A nanobody against the ribosomal silencing factor RsfS

RsfS is a bacterial protein that dampens translation by keeping the ribosomal subunits apart.

Target sequence: MKEAKVRTGSAEADNAAISMECARSLDEKKAEGIVLLDLRRVNSYFDYFLIATGNSRVHCRSLARELQRVMIGKGVRSHNRPDYDSGWIVIDFGGLIVHIFTSETRDYYQLEKLWGDGDRLSY

Starting nanobody: QVQLVESGGGLVQPGGSLRLSCAASGFTFRHHAMSWVRQAPGEGFEWVSSILPGGVTFDGDSAKGRFTTSRDDAKNTLYLQMSNLQPEDTGVYYCATGGKFTRGGDYDSWGQGTQVTVSS

Folding the sequences together gives this model.
Amino acid sequence: MKEAKVRTGSAEADNAAISMECARSLDEKKAEGIVLLDLRRVNSYFDYFLIATGNSRVHCRSLARELQRVMIGKGVRSHNRPDYDSGWIVIDFGGLIVHIFTSETRDYYQLEKLWGDGDRLSY
Amino acid sequence: QVQLVESGGGLVQPGGSLRLSCAASGFTFRHHAMSWVRQAPGEGFEWVSSILPGGVTFDGDSAKGRFTTSRDDAKNTLYLQMSNLQPEDTGVYYCATGGKFTRGGDYDSWGQGTQVTVSS
Repeated sequence: MKEAKVRTGSAEADNAAISMECARSLDEKKAEGIVLLDLRRVNSYFDYFLIATGNSRVHCRSLARELQRVMIGKGVRSHNRPDYDSGWIVIDFGGLIVHIFTSETRDYYQLEKLWGDGDRLSY
Repeated sequence: QVQLVESGGGLVQPGGSLRLSCAASGFTFRHHAMSWVRQAPGEGFEWVSSILPGGVTFDGDSAKGRFTTSRDDAKNTLYLQMSNLQPEDTGVYYCATGGKFTRGGDYDSWGQGTQVTVSS
């Protein structure tokens, strides 16, 4: 049984690696417009945003549930109860906040424009 | 038609607390981000906080550590719990929604505001 490592990496480094893995999982599940933002230089409350678009509310729900499954496997549980039936699903994993939109809702809010100068990460 | 009605403002002494409410109607509340914005006398609008679907919050510098934003999707109500209030917190507090997710001035719908006055 794997245990959480007490002395390996900083919390920031661990969150970055986990966030990149979540982005790759969304990509494998055909999410579109995947953007991973490192917000630490431009926001004192949040570390990482992962933003993606599903092609339907059903697809968005499937993407969100896949990330819950991946993160449960890593011993990370969400801090909120997401609204899986909305066009904007938000999952708070602590160091990573996930946003899964339908395209209409993403265009309406333009969330990533609020932190347009945040650092985009490759995954 | 979108309606936002704030309440709970009033006169309070420094160090005091208030809880503001915003009753929302005319849209599917649980699917929308909601924000608190305030305006001190003679000043522009200052973003206080936002809360996303599912309850995740962003706090402005003025709110950090003292204010808590929450929502009750079953009652279509947005809340702002303010503590340790100081005279600098005096102003009209608005709830807002819609539009681009930006700080101040750019929301599609606003309430009429509730006055908060912090004075000894």

The site on RsfS combined strand residues F49, W88 and V90 with helical residues Y108, Y109, L111, L114 and W115, bordered by loops carrying Y45, F46, N80 and D83. Numbering runs sequentially along each chain, without an antibody scheme. All structures and changes in binding were predictions, not measurements. Each round mutated the baseline, the best design so far, and was judged against it.

The first mutation, G54L in the nanobody's CDR2 loop, was computed to be probably unfavorable. The backbone of G54 had hydrogen-bonded to target N80, and the leucine variant could not be placed reliably. Glycine may have allowed a close approach that a side chain obstructed.

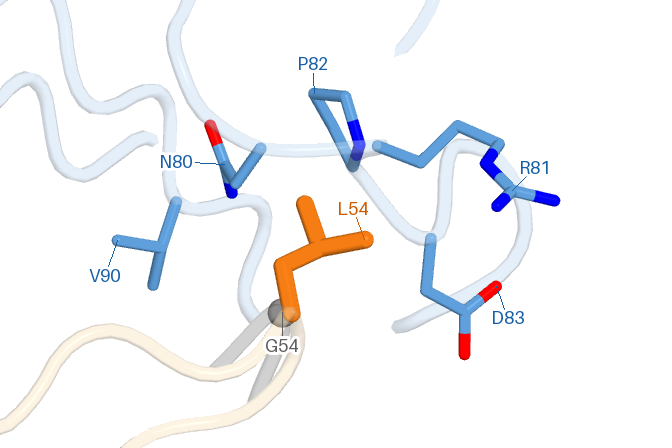
G54L is overlaid on the earlier pose near target N80 and V90, with the old residue gray, the new orange and the target blue. Each close-up shows one of several predicted models, with close polar atoms joined by dashes; some don't hold up in repeat predictions, and the text doesn't count them.

Round two tried G54R, which was expected to hurt. No dependable pose showed whether the backbone bond to target N80 survived. With both a hydrophobic and a charged replacement faring poorly, the likelier constraint was space or backbone shape, and glycine stayed.

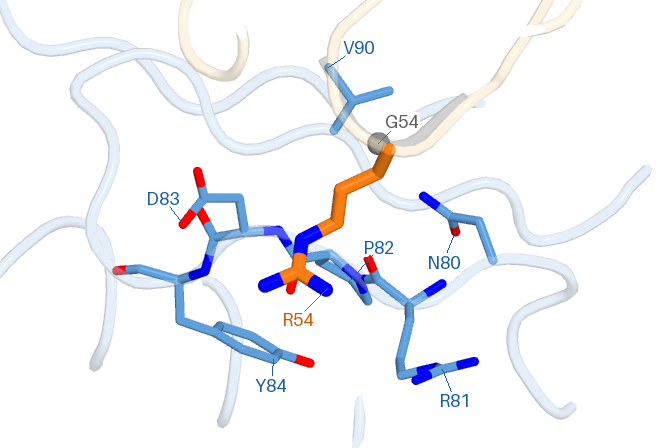
G54R is overlaid on the earlier pose beside target N80, R81 and D83.

In round three, L52F in CDR2 was computed to be highly favorable. Leucine had rested against target W88 and V90. Phenylalanine kept those contacts and reached F49, H99, L111 and W115, although binder F58 lost touch with F49. The ring apparently filled hydrophobic space left vacant in this design, and the variant became the baseline.

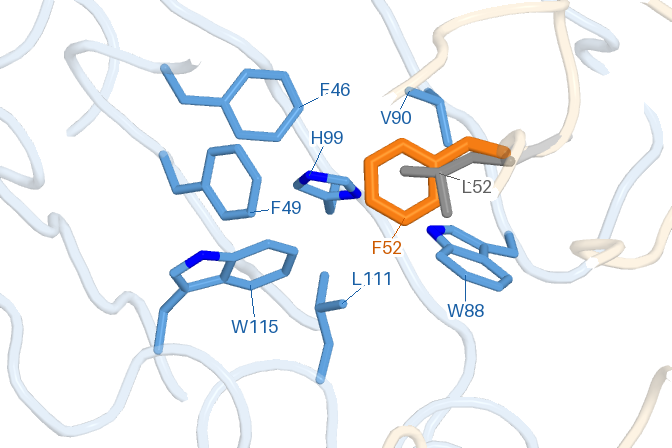
L52F is shown among target F49, W88, V90, H99, L111 and W115.

D59R, also in CDR2, was expected to make little difference in round four. Aspartate had only grazed target Y45, whereas arginine lay against it and formed a hydrogen bond. Binder F58 gained contact with target L114, but framework K64 lost a hydrogen bond to target S44. The gains and the loss may have cancelled, and the mutation was not kept.

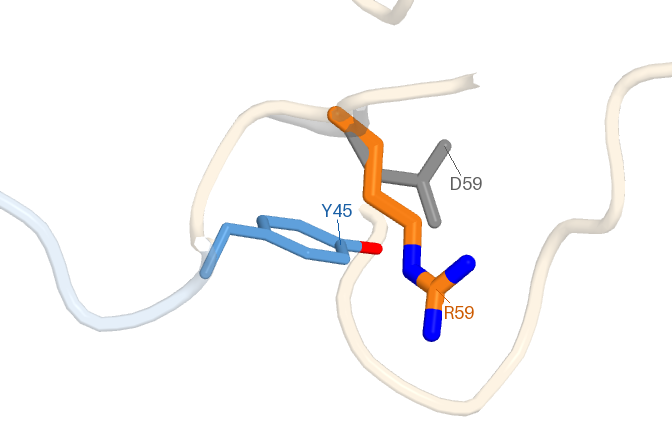
D59R is shown beside target Y45.

Round five paired F52Y with D59E and was computed to be strongly unfavorable. Binder F52 had sat among the hydrophobic residues around target W88, while D59 scarcely met target Y45. A hydroxyl in that nonpolar patch was a plausible cost, but the variant had no reliable pose and the two effects could not be separated. Both mutations were dropped.

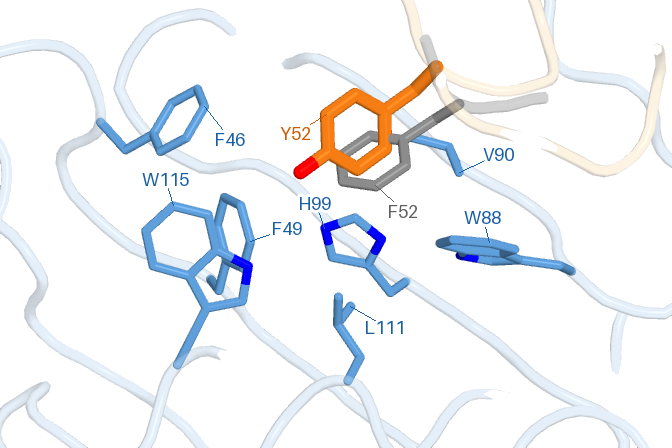
F52Y is shown with target F46, F49, W88 and V90.

The CDR1 mutation H31N, in round six, was expected to help. Histidine had hydrogen-bonded to target D83 and leaned on S86, while asparagine hydrogen-bonded to S86 instead. Binder A33 regained a backbone bond to target Y109 and F52 reached target F46, though K100 left target Q110. The smaller polar side chain may have seated the loop better, and it was carried forward.

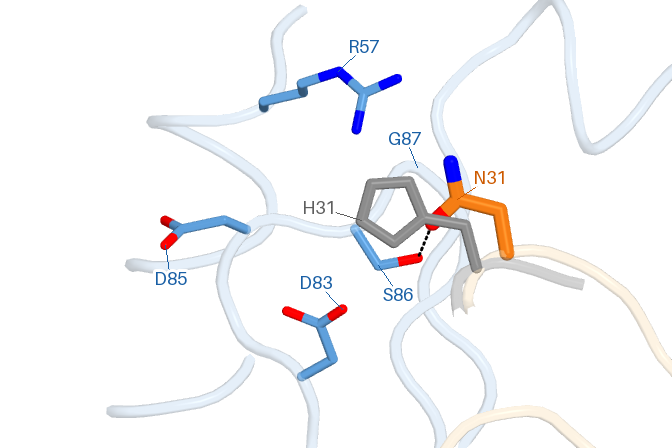
H31N is shown near target D83, S86 and G87.

Together, P53T and F58S in CDR2 were expected to hurt greatly in round seven. Proline had touched target W88 and V90, and phenylalanine had met the aromatic Y45, F46 and W115. No trustworthy pose emerged. Both mutations put polar groups at nonpolar contacts, so either could have been responsible, and neither was retained.

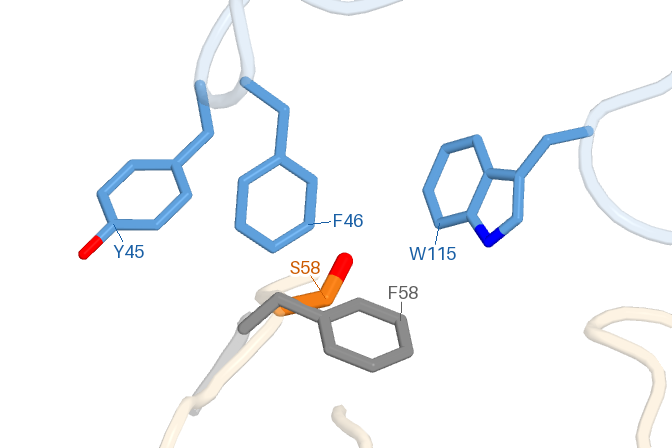
F58S is shown with target Y45, F46 and W115.

Round eight made the single mutation P53G, computed to be highly unfavorable. Glycine removed the ring that had lain on target W88 and V90, and the complex could not be modelled with confidence. Lost packing and a looser loop were both plausible causes. The baseline stood.

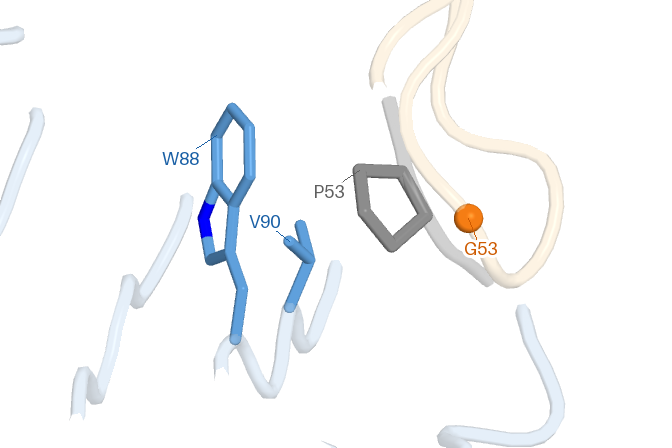
P53G is overlaid on the earlier pose against target W88 and V90.

In round nine, R103D in CDR3 was computed to be roughly neutral. Neither residue held a steady contact with the target, which probably explained why reversing the charge mattered so little. Elsewhere, binder N31 bonded to the backbone of target G87 and H32 met target Y109, while framework D73 came near the like charge of target D83. Arginine was retained.

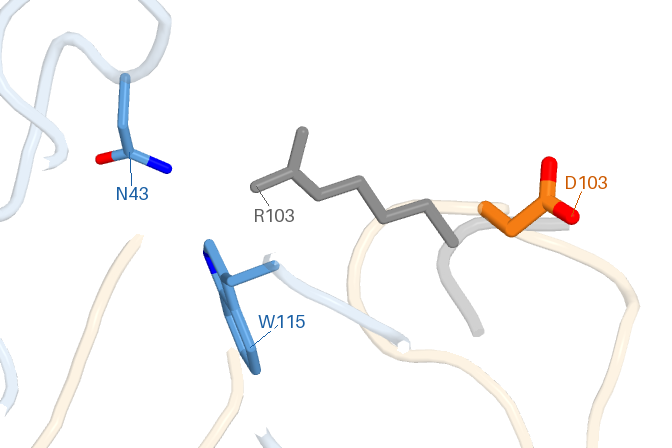
R103D is shown with target N43 and W115.

P53I followed in round ten and was expected to hurt severely. Isoleucine offered a hydrophobic substitute for proline against target W88 and V90, yet gave no convincing pose and was discarded. This suggested that proline's compact shape or backbone restraint mattered beyond its hydrophobicity.

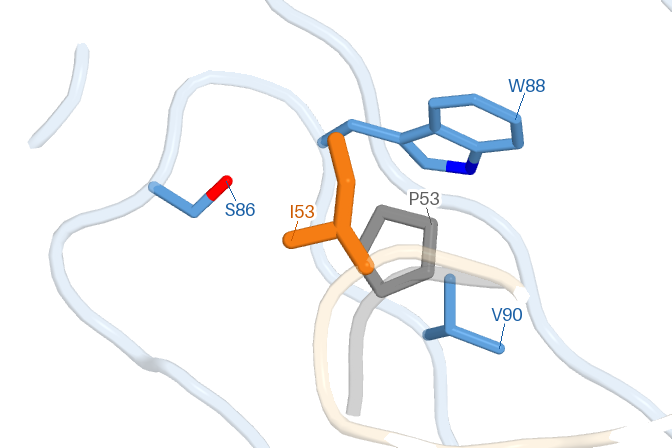
P53I is shown near target S86, W88 and V90.

Round eleven tested the reversion F52L, which was computed to be strongly unfavorable. Leucine held target W88 and V90 but gave up F46, F49 and H99. A new contact between framework K64 and target Y45 evidently did not make up for the vacated space, so phenylalanine remained.

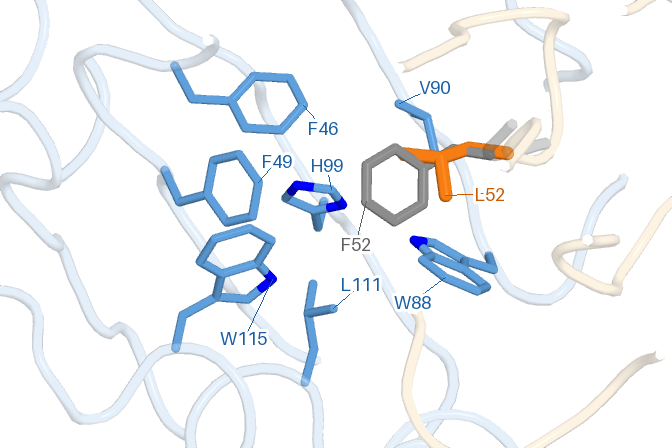
F52L is shown among target F46, F49, W88, V90 and H99.

The twelfth round combined G54R with G99L in CDR3, and the pair was expected to hurt badly. Both glycines had made backbone hydrogen bonds, G54 to target N80 and G99 to target Y108. The variant had no credible pose and was set aside. Because G54R had been unfavorable alone, the cost of G99L by itself remained uncertain.

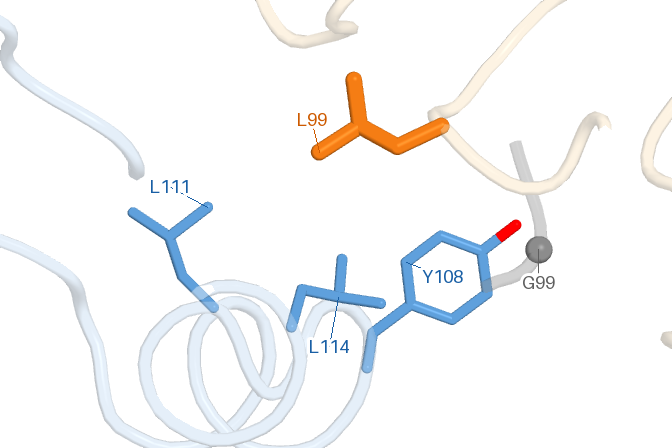
G99L is overlaid on the earlier pose near target Y108, L111 and L114.

On its own, in round thirteen, F52Y was computed to be very unfavorable. Tyrosine kept target F46, W88, V90 and H99 but exchanged F49 for L111, and binder F101 lost contact with target Y109. These modest changes hardly explained so large a penalty, which may have come from burying a hydroxyl without a partner. The baseline was unchanged.

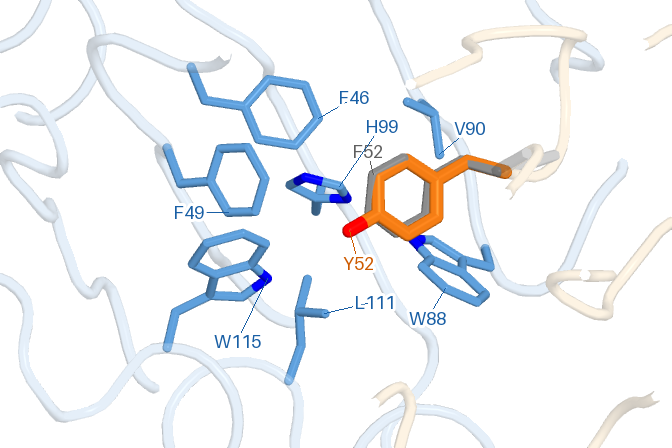
F52Y is shown among target F49, W88, H99 and L111.

Round fourteen introduced D59R with K100W in CDR3, a combination expected to help. Lysine had lacked a stable contact, whereas tryptophan lay against target W88, Y109, L111 and L114. Where D59 had brushed target Y45, R59 engaged the target's N terminus, touching M1, bonding backbone to backbone with K2 and forming a salt bridge with E3.

The pose also shifted. Binder N31, H32 and W47 gained contacts with target G87, Y109 and Y45 respectively, while binder F58 left W115 and F101 left Y109 and L114. The earlier neutrality of D59R hinted at a role for tryptophan, but arginine's contacts were different here, so neither could take sole credit. Both entered the baseline.

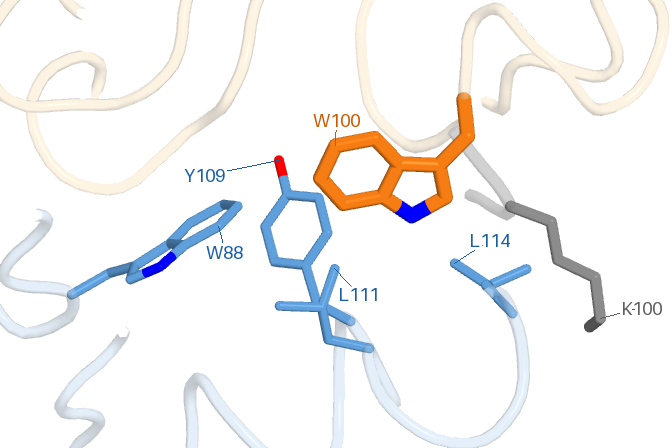
K100W is shown with target W88, Y109, L111 and L114, the old binder overlaid on the new pose.

F52L was tried again in round fifteen and was computed to be favorable. As before, leucine kept target W88 and V90 and relinquished F46, F49 and H99. This time, however, binder W100 spread onto F46, F49 and W115. The two large rings had probably competed for the same space, so shrinking one let the other settle in. Leucine was carried forward.

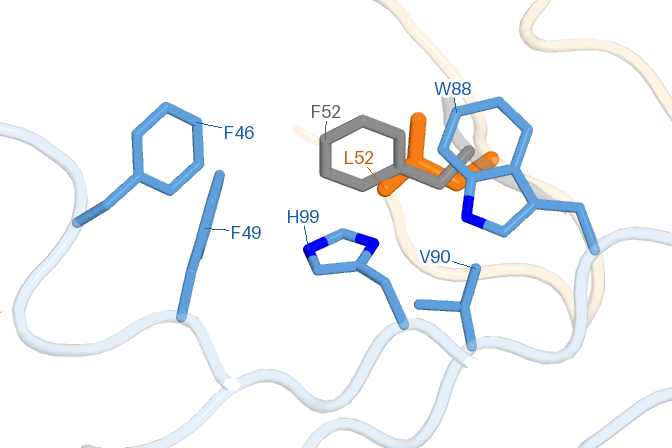
F52L is shown with target F46, F49, W88, V90 and H99.

In round sixteen, G98V in CDR3 was expected to hurt greatly. Glycine had only skimmed target Y108 and Y109. Valine pressed on Y108, but binder H32 lost its packing there and its hydrogen bond to Y109, and R30 lost a backbone bond to target S86. The added bulk seemed to dislodge CDR1, and it was not kept.

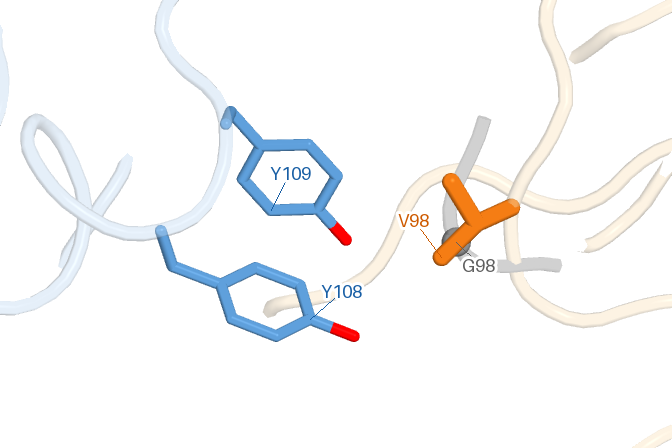
G98V is shown beside target Y108 and Y109.

Round seventeen placed R30Y in CDR1 and was computed to be highly unfavorable. Arginine had made a salt bridge with target D83 and a backbone bond to S86. The variant's pose was uncertain, but an uncharged tyrosine could not preserve the salt bridge, a likely reason for the loss. Arginine stayed.

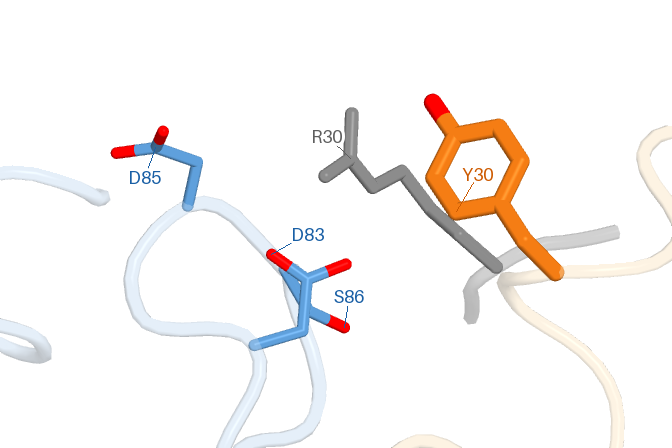
R30Y is shown near target D83, D85 and S86.

The best design was that of round fifteen. It differed from the start by H31N, D59R and K100W, had a confidently modelled interface, and was predicted to bind far better.

Final nanobody: QVQLVESGGGLVQPGGSLRLSCAASGFTFRNHAMSWVRQAPGEGFEWVSSILPGGVTFRGDSAKGRFTTSRDDAKNTLYLQMSNLQPEDTGVYYCATGGWFTRGGDYDSWGQGTQVTVSS

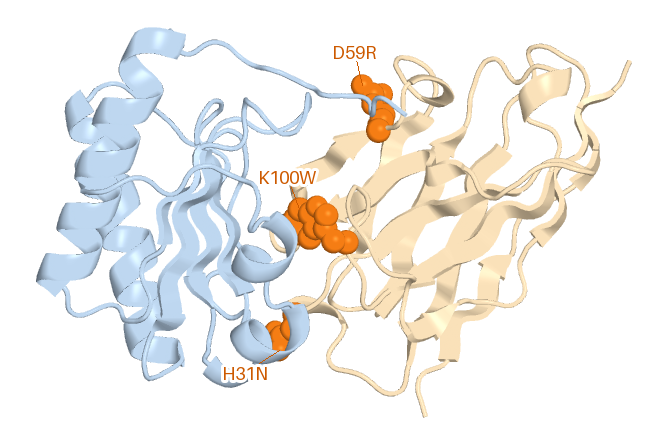
The final complex shows RsfS in pale blue and the nanobody in pale orange, with side chains changed from the start as orange spheres.

Above all, the predictions favored one large aromatic side chain in the hydrophobic patch around target F49 and W88. Binder F52 served while position 100 was lysine, but the best arrangement paired W100 with the smaller L52. Around this core, binder P53 covered target W88 and V90, and F58 and F101 met target F46. At the polar rim, the favored design had R30 opposite target D83, N31 bonded to S86 and G87, and H32 against Y108 and Y109. Binder R103 ended in a salt bridge with target D117, though its value in that pose was untested, and R59 had no demonstrated benefit alone.

The predictions argued against tyrosine at binder position 52 or 30, replacement of P53, and added bulk at G54 or G98. They also showed that the preferred size of a core residue depended on what its neighbors already filled.